Designing a minibinder for a putative quinol monooxygenase

A proline, paired with a second in a loop between a helix and a strand, marks this site on a putative quinol monooxygenase from Gammaproteobacteria. Our binder is a helical protein of 88 residues. Every structure and change in binding here is computed, and none is confirmed by measurement.

Target sequence: MSIVVNLQSKAKPETTTKLISFIEEKLPAVRGFSGCMQVSICLNRDSGDLLFYEKWSSKEAHEKYLLNIQNNGVMAQLMSYLSDPPTVNYYESLDI

Starting binder: DEEEVVRRMERYLEKHPGKTRTPREALREYKRYARQGDEEDARKALKLAIIYLIMYLYIRRNNGKFDDEDEAILEAIKALRKKLEAAQ

Each trial mutates the reference, the best binder so far, which stays in place unless a variant beats it.

Is p.Glu85Gln, in binder helix 4, likely to gain or lose predicted affinity? Result: likely neither. The glutamate rests against target Leu67, while glutamine only grazes Leu67 and Asn71, so the charge appears dispensable.

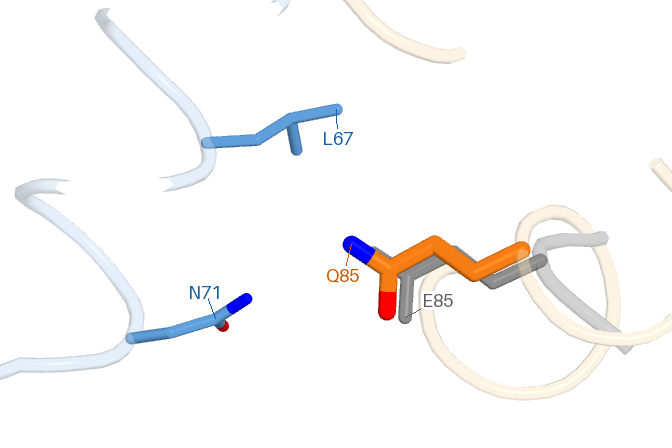
The p.Glu85Gln mutation beside target Leu67 and Asn71, with the old side chain gray, the new one orange and target residues blue. Only one of the repeated predictions is pictured each time, with dashes for its possible hydrogen bonds; the text counts only contacts that most of the models share.

Is weaker binding predicted for p.Lys19Val, in a binder loop? Result: yes, much weaker binding is predicted. Lysine lies against target Asp84 and Pro85 and forms a salt bridge with the aspartate. The short, uncharged valine holds neither, and in this design a new contact from binder Thr20 to Pro85 apparently cannot compensate.

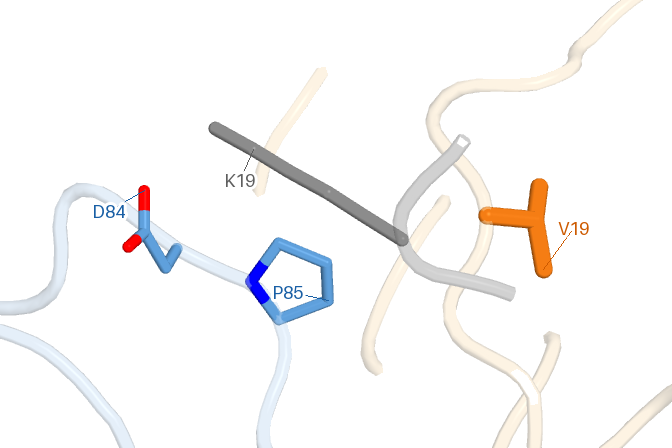
The p.Lys19Val mutation with target Asp84 and Pro85.

Could p.Arg21Phe, p.Met55Leu, p.Tyr56Met and p.Glu85Arg together boost predicted binding? Result: no, they likely reduce it sharply. In the reference, binder Arg21 hydrogen-bonds to target Asn89, Met55 fits among target Met75, Met79 and Pro86, and Tyr56 covers target Pro85. The variant has no reliable placement, so contacts cannot identify a culprit.

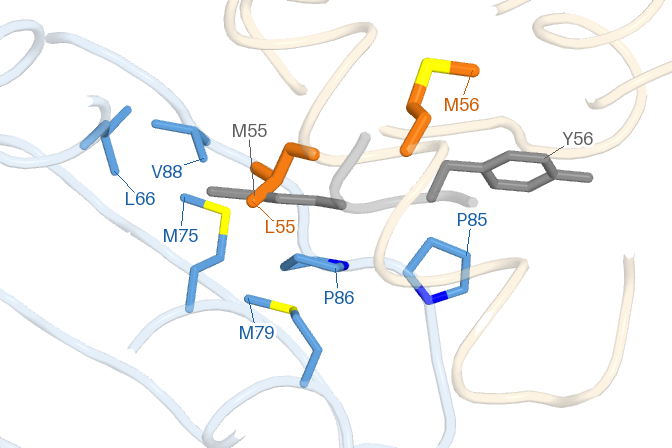
The p.Met55Leu and p.Tyr56Met mutations near target Met75, Met79, Pro85 and Pro86.

How does a variant with p.Tyr52Phe, p.Met55Val and p.Glu85Asp fare against the reference? Result: it is predicted to fare worse. Binder Phe52 keeps target Leu66 and Val88 but lacks the hydroxyl that bonded to target Tyr90. Valine retains the methionine's partners, and aspartate hardly reaches target Leu67. Binder Leu48 and Tyr56 also lose contacts, suggesting a looser fit that no single mutation can be blamed for.

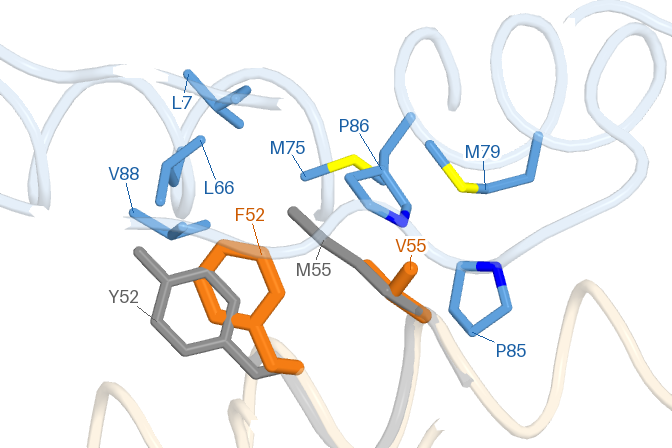
The p.Met55Val and p.Tyr52Phe mutations near target Leu66, Met75, Met79 and Val88.

Before we order p.Tyr52Gln, p.Tyr56Arg, p.Tyr58Gly and p.Arg81Tyr together, are they expected to hurt binding? Result: yes, predicted binding suffers badly. Binder helix 3 gives up aromatic rings that covered target Leu66, Val88, Pro85, Ala76 and Met79, and helix 4 loses the arginine bonded to target Gln70. Stripping this nonpolar surface may be responsible, but the variant's position is too uncertain to tell.

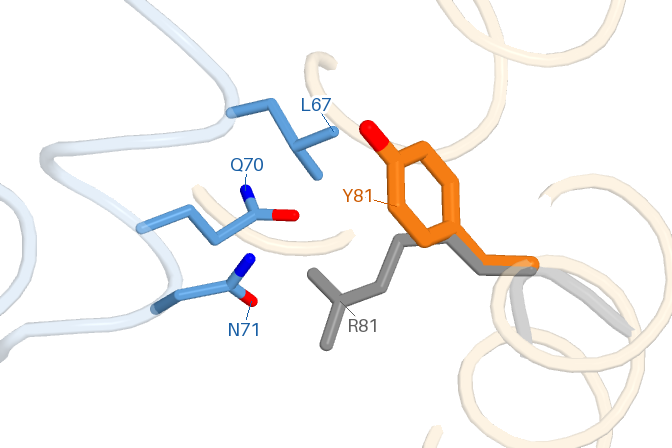
The p.Arg81Tyr mutation near target Leu67, Gln70 and Asn71, with the variant laid onto the earlier design's pose.

Is p.Ile51Ser, in binder helix 3, predicted to bind less or more tightly than the reference? Result: about equally, by prediction. Isoleucine touches target Leu66, Leu67 and Gln70, whereas the small serine keeps only Leu66. Binder Leu48 picks up target Lys59, which may offset the loss.

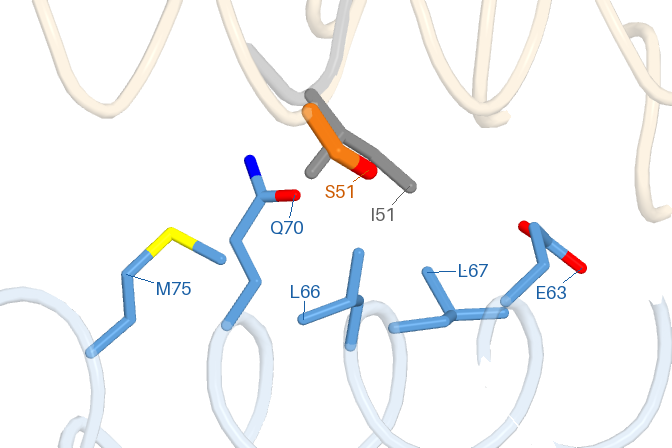
The p.Ile51Ser mutation with target Leu66, Leu67 and Gln70.

Is p.Ile59Trp, further along helix 3, likely to gain or lose predicted affinity? Result: likely to gain. Tryptophan keeps the isoleucine's contacts with target Met79, Leu82, Asp84 and Pro85, adds Ser83, and hydrogen-bonds to the Leu82 backbone. Binder Asn63 also gains a bond to target Lys12. A broad ring with a hydrogen-bond donor seems to suit this loop, which offers both nonpolar surface and exposed backbone. This variant becomes the reference.

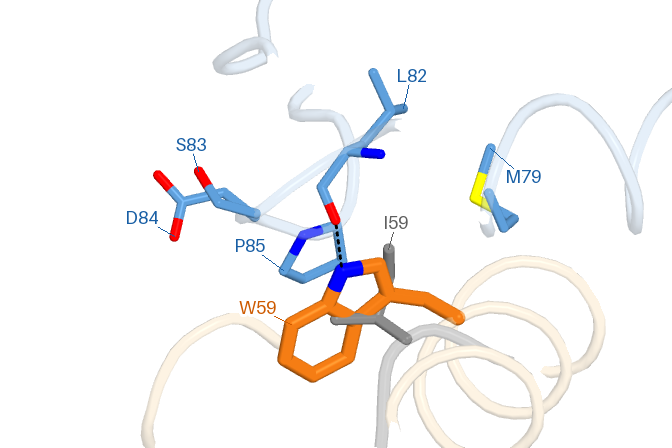
The p.Ile59Trp mutation with target Met79, Leu82, Ser83, Asp84 and Pro85.

Is weaker binding predicted for p.Ile51Phe, p.Met55Tyr, p.Trp59Ile and p.Glu85Asp? Result: yes, far weaker binding is predicted. The set removes the binder's tryptophan and puts rigid rings where smaller side chains met target Leu66, Met75 and Met79. Crowding is possible, but no dependable bound structure emerges to show it.

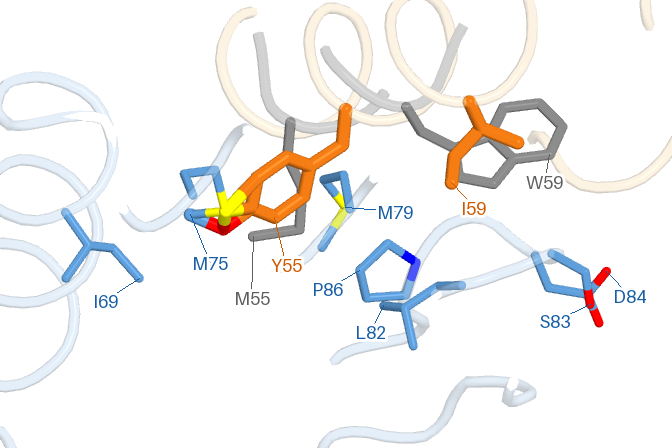
The p.Trp59Ile and p.Met55Tyr mutations near target Met75, Met79, Leu82 and Pro86.

Could p.Thr22Met, p.Ile51Pro, p.Ile54Ala and p.Arg81Glu boost predicted binding? Result: no, they likely cause a large drop. Binder position 22 loses its hydrogen bond to the backbone of target Val88, positions 51 and 81 lose theirs to target Gln70, and Ala54 only brushes that glutamine. Binder Trp59 slips off target Met79 and Leu82. Proline may distort helix 3, though its effect is not isolated.

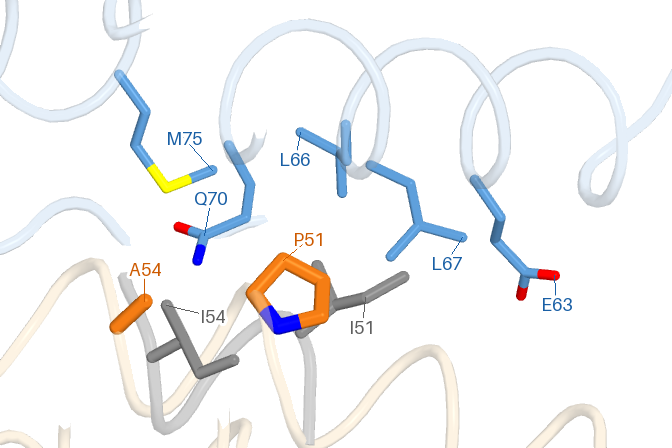
The p.Ile51Pro and p.Ile54Ala mutations near target Leu66, Leu67, Gln70 and Met75.

How does a variant with p.Lys44Thr, p.Tyr52Phe, p.Tyr56Phe and p.Asn62Ala fare? Result: it is predicted to fare better. Binder Thr44 replaces a salt bridge to target Glu60 with a hydrogen bond and packing. Phe52 stays against target Leu66, Val88 and Tyr90, Phe56 against target Pro85, and Ala62 against target Ser80. Several hydrogen bonds disappear, while binder Arg81 gains a salt bridge to target Glu63. Ring packing seems to matter more here than the tyrosine hydroxyls, but credit belongs to the set. All four mutations enter the reference.

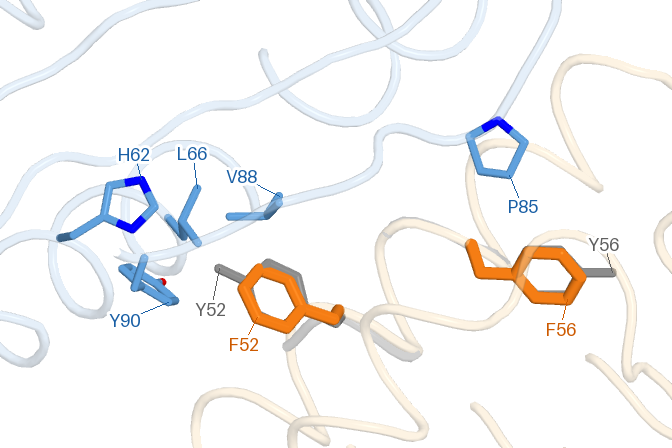
The p.Tyr52Phe and p.Tyr56Phe mutations with target Leu66, Pro85, Val88 and Tyr90.

Before we order p.Thr22Ser, in binder helix 2, is it expected to hurt binding? Result: no, it is predicted to be essentially neutral. Serine loses the packing against target Val88 but keeps the hydrogen bond to its backbone, suggesting that the hydroxyl is the useful part.

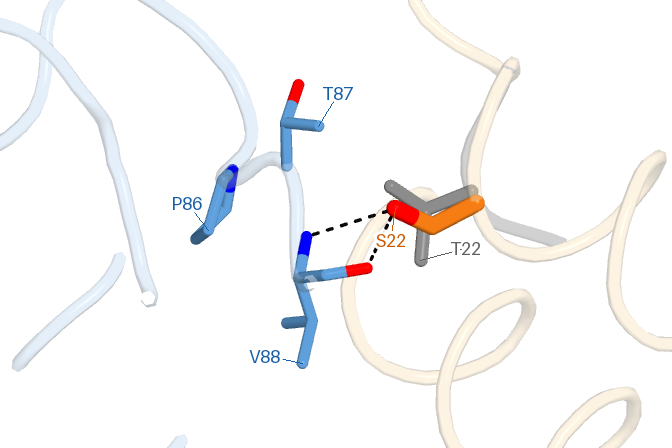
The p.Thr22Ser mutation with target Pro86, Thr87 and Val88.

With p.Ile51Lys, p.Phe52Asp, p.Arg61Tyr and p.Glu85Gln, is modelled binding looser or tighter? Result: far looser, by prediction. Charges replace binder side chains that covered target Leu66, Leu67, Val88 and Tyr90. The binder shifts: Asp52 finds no lasting partner, and Lys51 bonds to the target's Val88 backbone as Thr22 lets go. Binder positions 61 and 85 make no stable contact. The cost of burying charge on a nonpolar patch is a plausible cause.

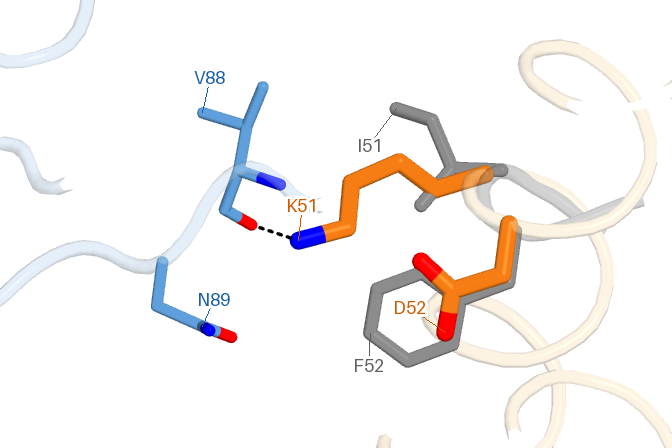
The p.Ile51Lys and p.Phe52Asp mutations near target Val88 and Asn89, with the old binder laid onto the new pose.

Is p.Lys19Val, tried on the present reference, likely to gain or lose predicted affinity? Result: likely neither. The salt bridge to target Asp84 goes, but this time valine touches target Pro85, and binder Trp59 bonds to the Asp84 backbone. With that loop otherwise held, the lysine may matter less than it did at the start.

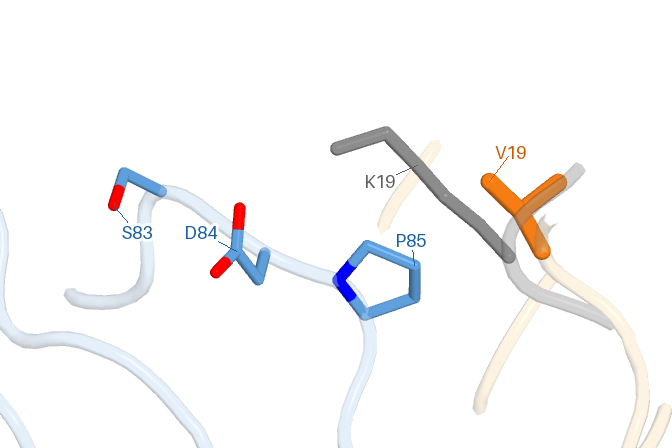
The p.Lys19Val mutation with target Ser83, Asp84 and Pro85.

Is weaker binding predicted for p.Arg21Asp, p.Arg81Gln and p.Glu85Tyr? Result: no, better binding is predicted. Binder Asp21 gives up the bond to target Asn89. Gln81 trades contacts with target Glu63 and Leu67 for a hydrogen bond to target Gln70. Binder Tyr85 lies across Leu67 and Glu63 and hydrogen-bonds to the latter, where the old glutamate scarcely reached the leucine. A ring with a polar tip plausibly suits this mixed surface, although no mutation is tested alone. The reference takes all three.

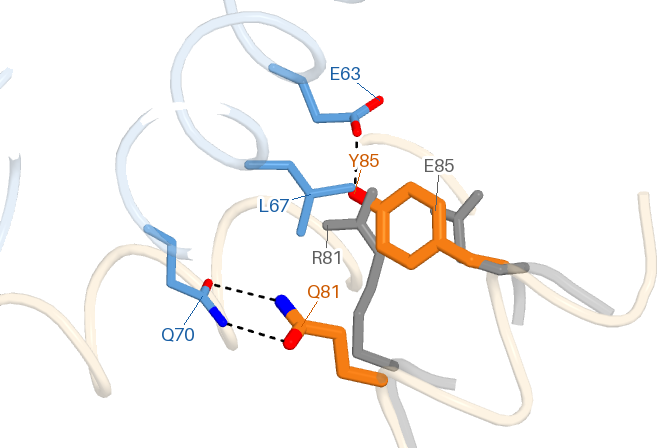
The p.Arg81Gln and p.Glu85Tyr mutations with target Glu63, Leu67 and Gln70.

Could p.Ile51Tyr, p.Met55Ile, p.Tyr58Leu and p.Asn63Trp boost predicted binding? Result: no, they likely reduce it. Binder positions 51, 55 and 58 keep their partners, and Trp63 leans on target Lys12 instead of hydrogen-bonding to it, bonding to the target's Leu82 backbone. However, binder Ile54, Trp59 and Tyr85 lose packing on target Gln70, Leu82 and Glu63, respectively. The new shapes may displace useful neighbors.

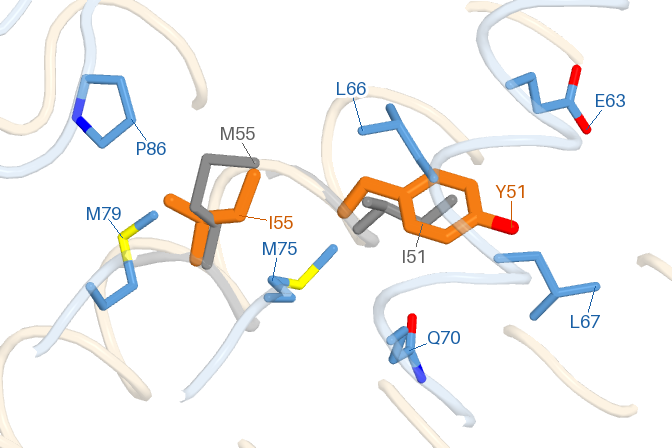
The p.Ile51Tyr and p.Met55Ile mutations near target Glu63, Leu66, Leu67, Met75 and Met79.

How does a variant with p.Glu3Arg, p.Pro17Arg, p.Lys47Leu and p.Lys82Ala fare? Result: about equally, by prediction. Of these binder positions, only 47 steadily touches the target, and leucine rests on target Glu63 as lysine did. Binder Lys19 releases the target loop while Trp59 bonds to its Asp84 backbone, again suggesting that Lys19 is now dispensable.

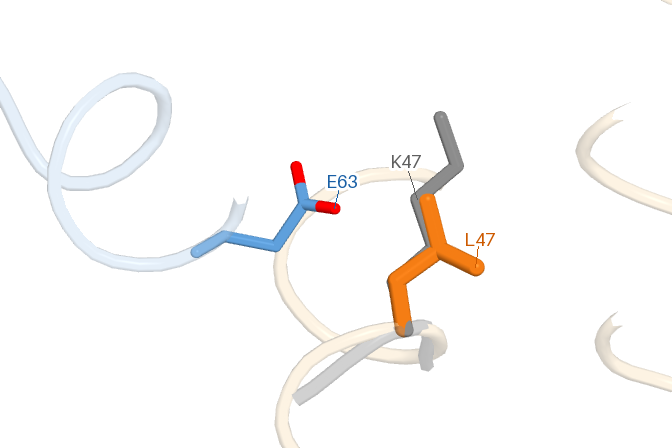
The p.Lys47Leu mutation with target Glu63.

Before we order p.Asn63Val, in binder helix 3, is it expected to hurt binding? Result: no, predicted binding holds. Valine cannot hydrogen-bond to target Lys12 and only skims it and Leu82, while binder Trp59 loses its packing on Leu82. These contacts seem to contribute little on their own.

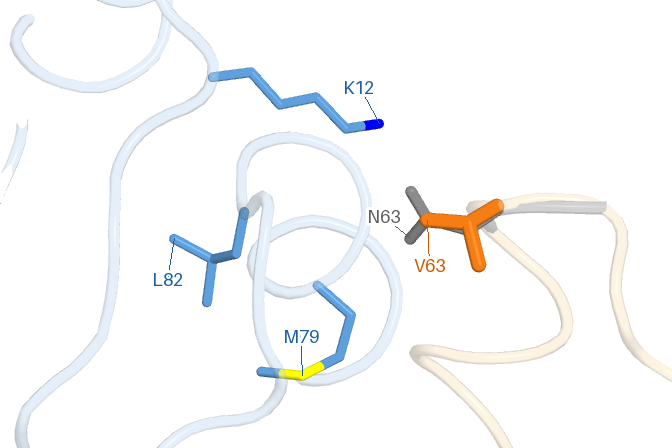
The p.Asn63Val mutation with target Lys12, Met79 and Leu82.

Is p.Glu29His, in binder helix 2, predicted to bind less or more tightly? Result: about equally, by prediction. Glutamate forms a salt bridge with target Lys59, and histidine makes no lasting contact. Water may compete for such a charge pair, leaving it little net value.

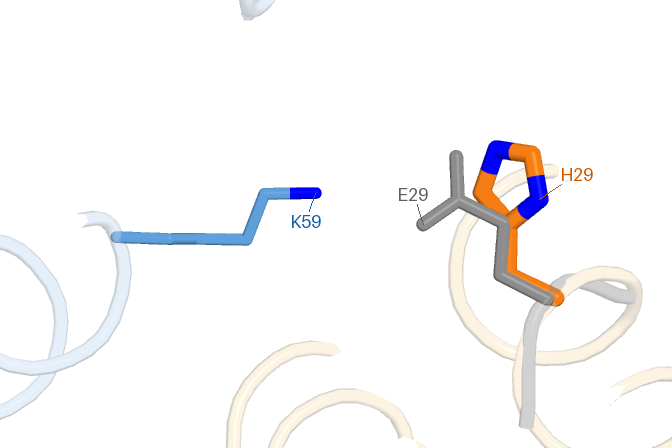
The p.Glu29His mutation with target Lys59.

The best design carries p.Arg21Asp, p.Lys44Thr, p.Tyr52Phe, p.Tyr56Phe, p.Ile59Trp, p.Asn62Ala, p.Arg81Gln and p.Glu85Tyr. It is predicted to bind far better than the starting binder, with a confidently modelled interface.

Final binder: DEEEVVRRMERYLEKHPGKTDTPREALREYKRYARQGDEEDARTALKLAIIFLIMFLYWRRANGKFDDEDEAILEAIKALQKKLYAAQ

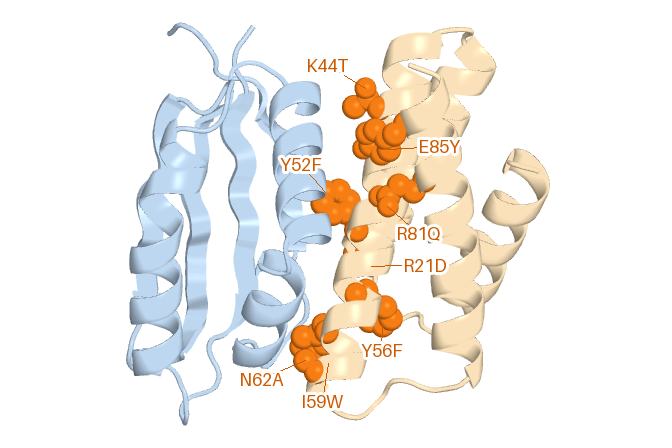
The whole final complex, with the target pale blue, the binder pale orange and side chains that differ from the start as orange spheres.

For this target, the predictions favor a largely nonpolar face on binder helix 3: Phe52 against target Leu66, Val88 and Tyr90, Met55 among target Met75, Met79 and Pro86, Phe56 on target Pro85, and Tyr58 over target Ala76 and Met79. The clearest single preference is tryptophan at binder position 59, covering the target's Leu82 to Pro85 loop and bonding to its backbone. Around this core, they favor a small hydroxyl side chain at binder position 22 for the target's Val88 backbone and, as part of a set, binder Gln81 and Tyr85 facing target Gln70, Glu63 and Leu67.

Binder positions 29, 47 and 63 appear tolerant, and position 19 does so only in the improved binder. The predictions disfavor sets that put charges or proline into the nonpolar face, strip its aromatic rings, or add bulky rings at position 51. Every set replacing Met55 also loses ground, though these cautions all rest on combined mutations.